The target is a PilT protein domain protein from Methanomicrobia.

Target sequence: MILLDTSCLIDFFRGSPEAYSCIKGRSYAVTAISCHEILAGVKRTKAKREEEFFRDFFKEVIVLEYTIEAAEESSSVSASLAALGKPVNALDILIAGTAISEGIRDIHISQFKGSGLKNCIHF

Starting nanobody, numbered sequentially along the chain: EVQLVESGGGLVQPGGSLRLSCAASGFTVRYHFMSWVRQAPGKGLEWVSYIAPISGGTNYADSVKGRFTISRDNSKNTLYLQMNSLRAEDTASYYCARDGFFSLDFVVWGQGTLVTVSS

The predicted pose of the binder on its target:
Amino acid sequence: MILLDTSCLIDFFRGSPEAYSCIKGRSYAVTAISCHEILAGVKRTKAKREEEFFRDFFKEVIVLEYTIEAAEESSSVSASLAALGKPVNALDILIAGTAISEGIRDIHISQFKGSGLKNCIHF
Amino acid sequence: EVQLVESGGGLVQPGGSLRLSCAASGFTVRYHFMSWVRQAPGKGLEWVSYIAPISGGTNYADSVKGRFTISRDNSKNTLYLQMNSLRAEDTASYYCARDGFFSLDFVVWGQGTLVTVSS
Repeated sequence: MILLDTSCLIDFFRGSPEAYSCIKGRSYAVTAISCHEILAGVKRTKAKREEEFFRDFFKEVIVLEYTIEAAEESSSVSASLAALGKPVNALDILIAGTAISEGIRDIHISQFKGSGLKNCIHF
Repeated sequence: EVQLVESGGGLVQPGGSLRLSCAASGFTVRYHFMSWVRQAPGKGLEWVSYIAPISGGTNYADSVKGRFTISRDNSKNTLYLQMNSLRAEDTASYYCARDGFFSLDFVVWGQGTLVTVSS
């Protein structure tokens, strides 16, 4: 099972050939954090048809919760990256912690331009 | 009842054009990945093109890129394939299909429409 970040999911629905070939026919999950990011975007633009579409989509896929166990893992990741002086998007850290807490080693972050799964960042 | 019905196939000379139509009922084409797939006589299925839900982003097999255009008319709930500069190699039965979100399964198939490219 592969955990998709928000950018990968957006690229997929935009019809990116790289995202489509990476995701299609695979078992995958998303996080509630990605649900938040997508739904906030469609609510901000008042795109009611798109909002209904994504609500239905999220009913059809595995959506992982951000639990206290995920918070323990993401806080450790955050502290380690801070010690290394590496800036990382806060929501990506929460997604990584969710993956680690679920025992998921494969996390796909959107760097799909001209590449497939081989260029995804795994934890 | 969910259905896809293809039409517009026929006999055409090399270099000619055809437009295939796929009328959908029982669901809204805008909210699904929709594909065209073809099967040449005696061969397996070959994916031709898709159009993404919502955005309408498209992709094409290399063999048809620049010659074929997938589109949809949301008011008619209909998928199209405009085929230009047709070649003998494009001779096939053409099917429209609705993709699933979770797998390579084409969830719904049409009956197909035959395109013959011949001198």

Every structure and binding outcome described here is a computed prediction, not a measurement.

## Step 1: positions 31 and 99

The binder's first substitutions are tyrosine 31 to asparagine in CDR1 and aspartate 99 to proline in CDR3. Tyr31 rests against target Phe53, and Asp99 hydrogen-bonds to target Tyr20. When it comes to this pair, predicted binding gets worse, so the starting design remains the parent sequence. The variant cannot be placed reliably. Proline's inability to replace that hydrogen bond may contribute.

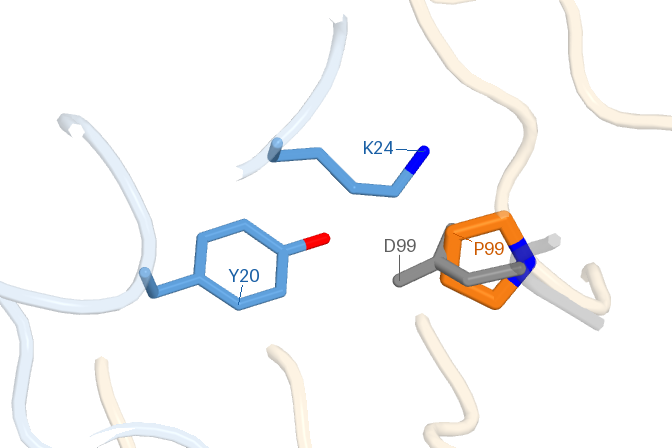
Aspartate 99 to proline, overlaid on the earlier pose near target Tyr20 and Lys24, with the old side chain gray, the new one orange and target residues blue. Dashes in these pictures mark polar contacts in a single prediction; the text follows the consensus of the predictions, so the two can differ.

## Step 2: positions 33 and 50

This step changes phenylalanine 33 to tryptophan in CDR1 and tyrosine 50 to arginine in CDR2. Phe33 touches target Phe12, Phe13 and Tyr20, while Tyr50 lies against target Gly15 and Tyr20 and hydrogen-bonds to the Gly15 backbone. As I read the prediction, this is a loss for binding, and neither is kept. No dependable pose emerges, but extra bulk or charge may suit this aromatic patch poorly.

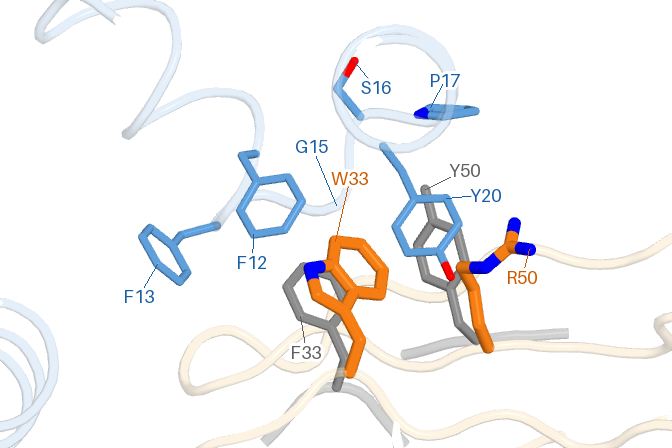
Phenylalanine 33 to tryptophan and tyrosine 50 to arginine, near target Phe12, Phe13, Gly15 and Tyr20.

## Step 3: positions 54 and 102

Next come isoleucine 54 to tyrosine in CDR2 and phenylalanine 102 to lysine in CDR3. Ile54 meets target Glu50 and Phe53, and Phe102 meets target Glu60 and Val61. The predicted call is reduced binding, so the parent sequence stands. Lysine might seem a natural partner for Glu60, but there is no trustworthy pose to support that pairing.

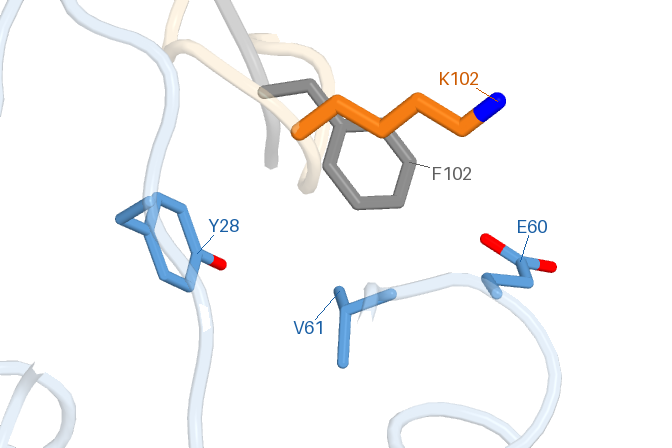
Phenylalanine 102 to lysine, near target Tyr28, Glu60 and Val61.

## Step 4: positions 31 and 101

Under evaluation are tyrosine 31 to arginine and, in CDR3, phenylalanine 101 to proline. Both old rings touch target Phe53; Phe101 also contacts target Phe57 and hydrogen-bonds through its backbone to target Tyr28. The result is predicted to bind about as tightly as the parent sequence, which stays.

Arg31 keeps the Phe53 contact and adds a salt bridge to target Asp56. Pro101 keeps the backbone bond but loses the packing, so gain and loss may cancel.

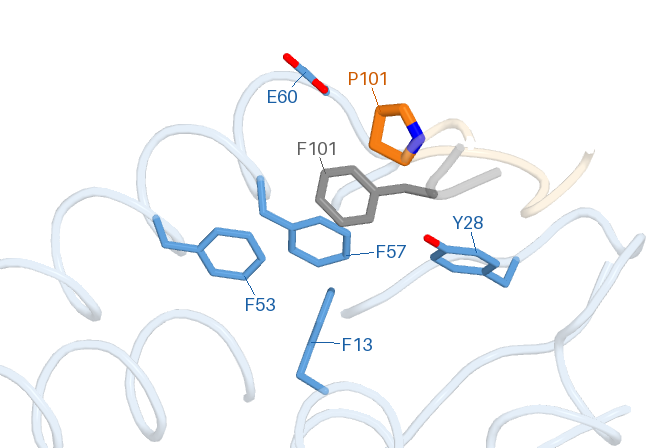
Phenylalanine 101 to proline, near target Tyr28, Phe53 and Phe57.

## Step 5: positions 31 and 33

Now take tyrosine 31 to asparagine with phenylalanine 33 to tyrosine. Tyr31 leans on target Phe53, and Phe33 on target Phe12, Phe13 and Tyr20. Predicted binding gets better, and this becomes the parent sequence.

Asn31 still reaches Phe53. Tyr33 sits against target Phe12, Gly15 and Tyr20 and hydrogen-bonds to the Phe12 backbone. A hydroxyl that adds a bond while preserving the ring is a plausible cause, though neither substitution is tested alone.

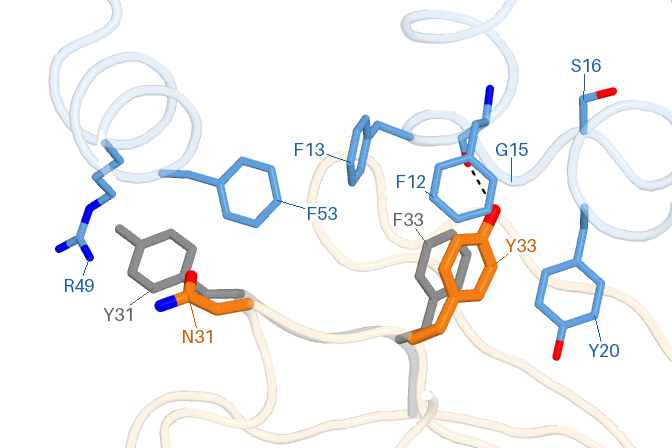
Phenylalanine 33 to tyrosine and tyrosine 31 to asparagine, near target Phe12, Gly15, Tyr20 and Phe53.

## Step 6: positions 35 and 55

The substitutions are serine 35 to leucine in CDR1 and serine 55 to isoleucine in CDR2. Ser35 grazes target Tyr20, and Ser55 hydrogen-bonds to the backbone of target Phe13 and Arg14. I see a large predicted loss for binding, and both are dropped. The variant's placement is uncertain; larger, greasy side chains may not fit where these small polar ones sit.

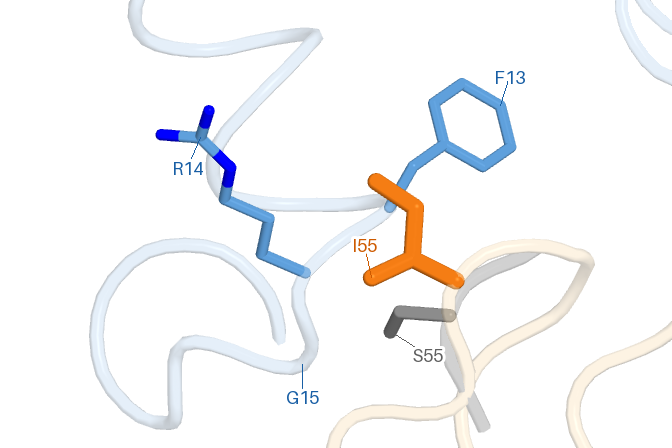
Serine 55 to isoleucine, near target Phe13, Arg14 and Gly15.

## Step 7: positions 50 and 99

Here we look at tyrosine 50 to leucine and aspartate 99 to tryptophan. Tyr50 engages target Gly15 and Tyr20, while Asp99 hydrogen-bonds to Tyr20 and now forms a salt bridge with target Lys24. The predicted call is sharply reduced binding, leaving the parent sequence unchanged. No pose is reliable, but removing both a hydroxyl and a negative charge probably sacrifices their polar interactions.

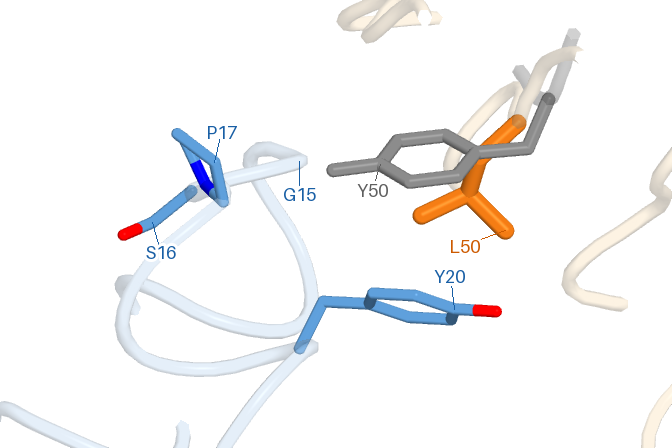
Tyrosine 50 to leucine, near target Gly15, Pro17 and Tyr20.

## Step 8: positions 54 and 103

This step evaluates isoleucine 54 to leucine and, in CDR3, serine 103 to asparagine. Ile54 contacts target Glu50 and Phe53, and Ser103 shares a backbone-to-backbone hydrogen bond with target Gly25. The result is a tighter predicted binder than the parent sequence and replaces it.

Leu54 rests on Phe53, Asn103 only brushes target Glu60, and binder Ser55 loses its bond to the target Phe13 backbone. These contacts do not explain the improvement.

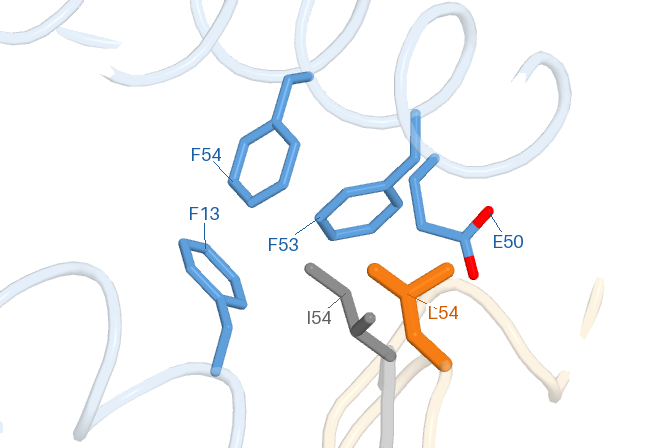
Isoleucine 54 to leucine, near target Glu50, Phe53 and Phe54.

## Step 9: positions 30, 33 and 53

Arginine 30 to glutamate and tyrosine 33 to lysine in CDR1 accompany proline 53 to valine in CDR2. Arg30 lies against the like-charged target Arg49. Tyr33 touches target Phe12 and Tyr20 and bonds to the Phe12 and Gly15 backbones, while binder Pro53 contacts target Phe13 and Phe53. With these three, predicted binding gets far worse, and none is kept. There is no credible pose, but losing two packed rings may outweigh any relief of charge repulsion.

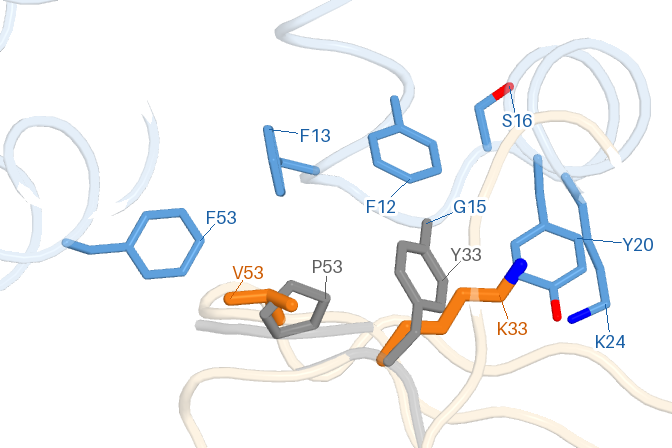
Tyrosine 33 to lysine and proline 53 to valine, overlaid on the earlier pose near target Phe12, Phe13, Tyr20 and Phe53.

## Step 10: positions 35, 50 and 55

This step combines serine 35 to aspartate, tyrosine 50 to proline and serine 55 to isoleucine. Tyr50 holds target Gly15 and Tyr20; Ser35 skims that same Tyr20, and Ser55 skims target Phe13 and Arg14. The way I read it, this is a large predicted loss, and the parent sequence stays. The pose is unresolved. Losing Tyr50 is a reasonable suspect, since every variant replacing it fares worse, though always alongside other substitutions.

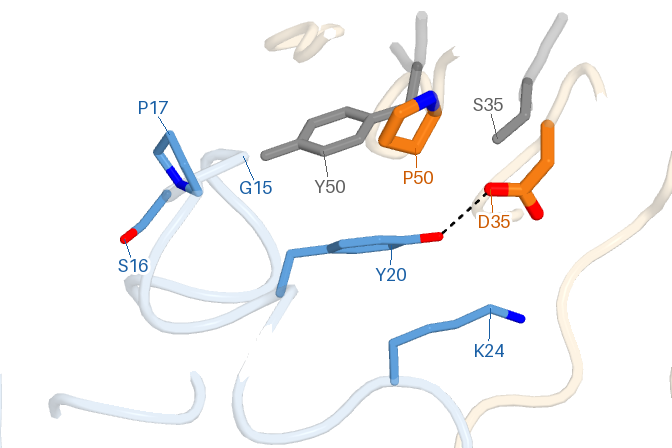
Tyrosine 50 to proline and serine 35 to aspartate, near target Gly15, Tyr20 and Lys24.

## Step 11: positions 99, 101 and 102

In CDR3, we look at aspartate 99 to glutamate, phenylalanine 101 to leucine and phenylalanine 102 to leucine. Asp99 bonds to target Tyr20 and Lys24. Phe101 currently touches target Phe12 and bonds to target Tyr28, and Phe102 touches target Phe13 and Phe57. The predicted call is enhanced binding, and all three carry forward.

Glu99 keeps both polar interactions and also packs against Tyr20. Leu101 retains the backbone bond, and Leu102 meets target Val61. Elsewhere, binder Leu54 gains target Glu50 and Phe54, while Tyr33 loses its bond to target Gly15. A longer acid and smaller hydrophobic side chains may together seat the loops better.

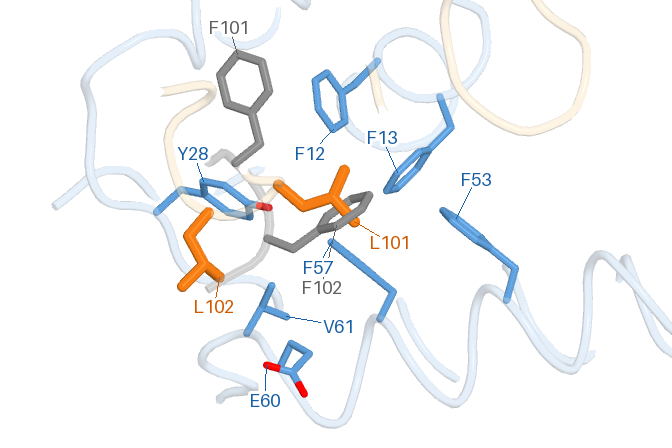
Phenylalanines 101 and 102 to leucine, near target Phe12, Tyr28, Phe57 and Val61.

## Step 12: positions 29, 30 and 55

Being evaluated are valine 29 to isoleucine in CDR1, arginine 30 to aspartate and serine 55 to glutamate. Val29 has no consistent target contact, Arg30 abuts target Arg49, and Ser55 lightly touches target Phe13 and Arg14. Modelled binding is about as tight as that of the parent sequence, which is retained.

Ile29 remains uninvolved, and Asp30 forms a salt bridge with Arg49. Binder Asn31 trades target Phe53 for a hydrogen bond to Arg49, and Tyr33 gains packing against target Gly15. However, Glu55 sits near target Glu50, where repulsion may offset the gains.

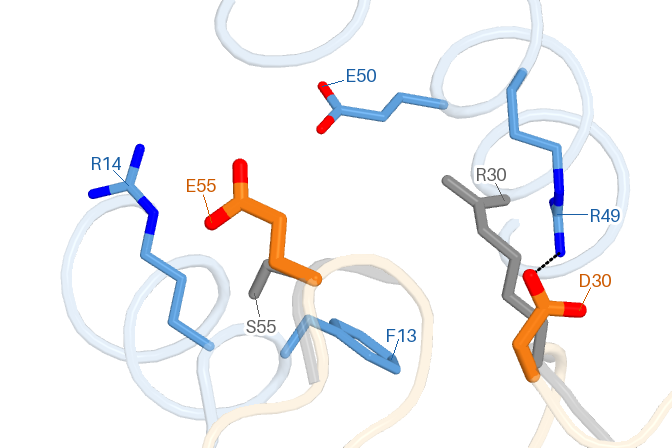
Arginine 30 to aspartate and serine 55 to glutamate, near target Arg49 and Glu50.

## Step 13: positions 30 and 100

Now arginine 30 to aspartate is paired with glycine 100 to serine in CDR3. Arg30 faces target Arg49, and Gly100 has no lasting target contact. When it comes to this combination, predicted binding gets better, and both join the parent sequence.

Asp30 again pairs with Arg49, which also hydrogen-bonds to binder Asn31. Binder Leu101 gains target Phe53 and Phe57, while Asn103 loses packing against target Gly25. Turning repulsion into attraction is the likeliest explanation, although Ser100, still without a steady contact, could influence loop shape.

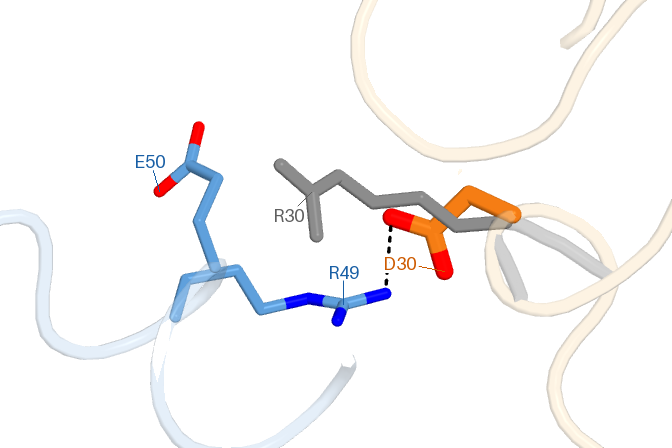
Arginine 30 to aspartate, near target Arg49 and Glu50.

## Step 14: positions 52 and 102

The substitutions are alanine 52 to glutamate in CDR2 and leucine 102 to phenylalanine. Ala52 just reaches target Phe13, Arg14 and Gly15, and Leu102 lies against target Glu60 and Val61. I read the prediction as a large loss for binding, and neither is adopted. With no reliable pose the cause is open: glutamate may crowd the target backbone, or the restored ring may not suit the altered CDR3.

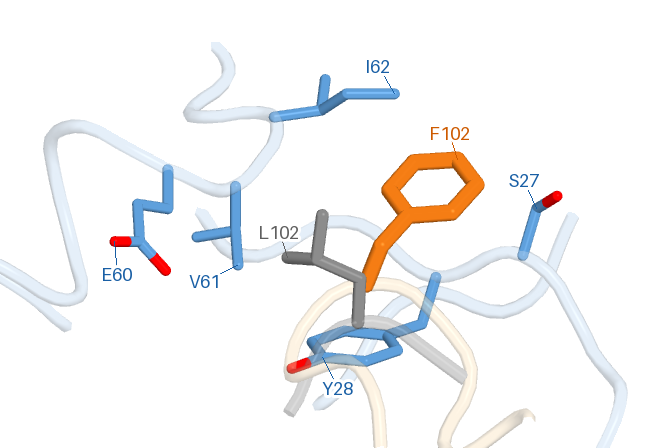
Leucine 102 to phenylalanine, near target Tyr28, Glu60 and Val61.

## Step 15: positions 102 and 104

We next look at leucine 102 to phenylalanine with leucine 104 to isoleucine, both in CDR3. Leu102 touches target Glu60 and Val61. Leu104 nestles among target Phe12, Tyr20, Ile23 and Lys24, its backbone hydrogen-bonding to Lys24. The predicted call is greatly reduced binding, so the parent sequence stands.

Phe102 keeps both contacts and adds target Tyr28, but Ile104 has no stable contact. Binder Leu54 loses target Phe54, Leu101 loses target Phe53, and Asn103 loses its backbone bond to target Gly25. Isoleucine branches closer to the backbone and may fit leucine's pocket poorly, though Phe102 could share the blame.

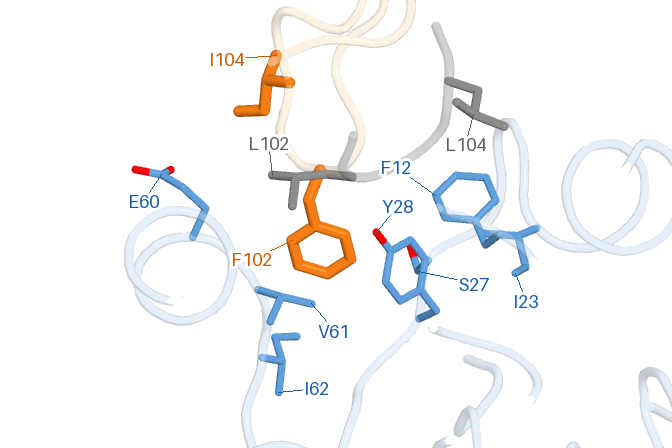
Leucine 102 to phenylalanine and leucine 104 to isoleucine, near target Phe12, Ile23, Tyr28 and Val61.

## Step 16: positions 54 and 106

Under evaluation are leucine 54 to tyrosine and, in CDR3, phenylalanine 106 to isoleucine. Leu54 contacts target Glu50, Phe53 and Phe54, while Phe106 only grazes target Lys24. The result is a looser predicted binder than the parent sequence and is set aside.

Tyr54 lies against target Arg49 and Glu50, without the aromatic contacts, and Ile106 makes no steady contact. Binder Ser55 regains its bond to the target Phe13 backbone, but Glu99 loses its salt bridge to Lys24. Tyrosine may be too large here, consistent with step 3.

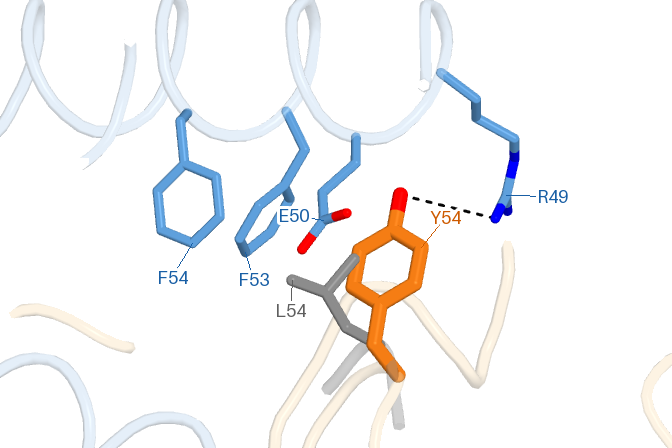
Leucine 54 to tyrosine, near target Arg49, Glu50, Phe53 and Phe54.

## What the predictions favor

The best design comes from step 13 and is predicted to bind far better than the start, with a confidently modelled interface. Its new residues are Asp30, Asn31, Tyr33, Leu54, Glu99, Ser100, Leu101, Leu102 and Asn103.

Final sequence: EVQLVESGGGLVQPGGSLRLSCAASGFTVDNHYMSWVRQAPGKGLEWVSYIAPLSGGTNYADSVKGRFTISRDNSKNTLYLQMNSLRAEDTASYYCARESLLNLDFVVWGQGTLVTVSS

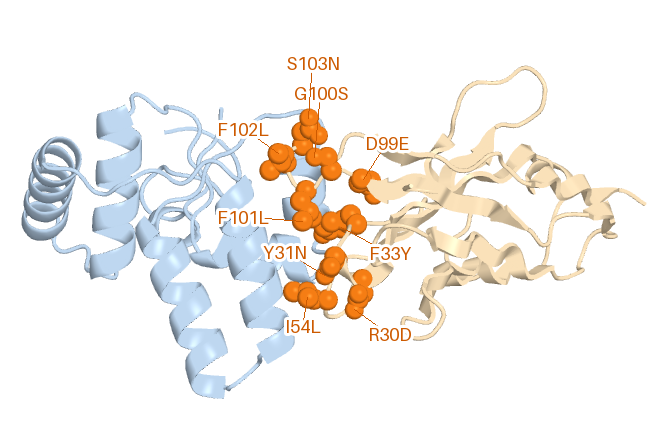
The final complex, with the target pale blue, the binder pale orange and side chains that differ from the start as orange spheres.

The predictions favor medium-sized hydrophobic side chains against this target's aromatic surface. Binder Leu101 covers target Phe12, Phe13, Phe53 and Phe57; Leu104 fits among target Phe12, Tyr20, Ile23 and Lys24; and Leu102 meets target Glu60 and Val61. Binder Pro53 and Leu54 add packing around target Phe53, and the CDR3 backbone bonds to target Lys24, Gly25 and Tyr28.

Around that core, they favor tyrosines at binder positions 33 and 50, which pack against target Tyr20 while bonding to the target backbone. They also favor acids opposite the target's positive charges, Glu99 at Lys24 and Asp30 at Arg49, with the small polar Asn31 assisting.

Because the substitutions come in groups, the warnings are inferences. The predictions discourage replacing binder Tyr50 or Leu104, removing the acid at 99, putting tryptophan or lysine at 33 or tyrosine at 54, and returning phenylalanine to 102. They also favor keeping positions 35, 52 and 55 small, and avoiding like charges beside target Arg49 and Glu50.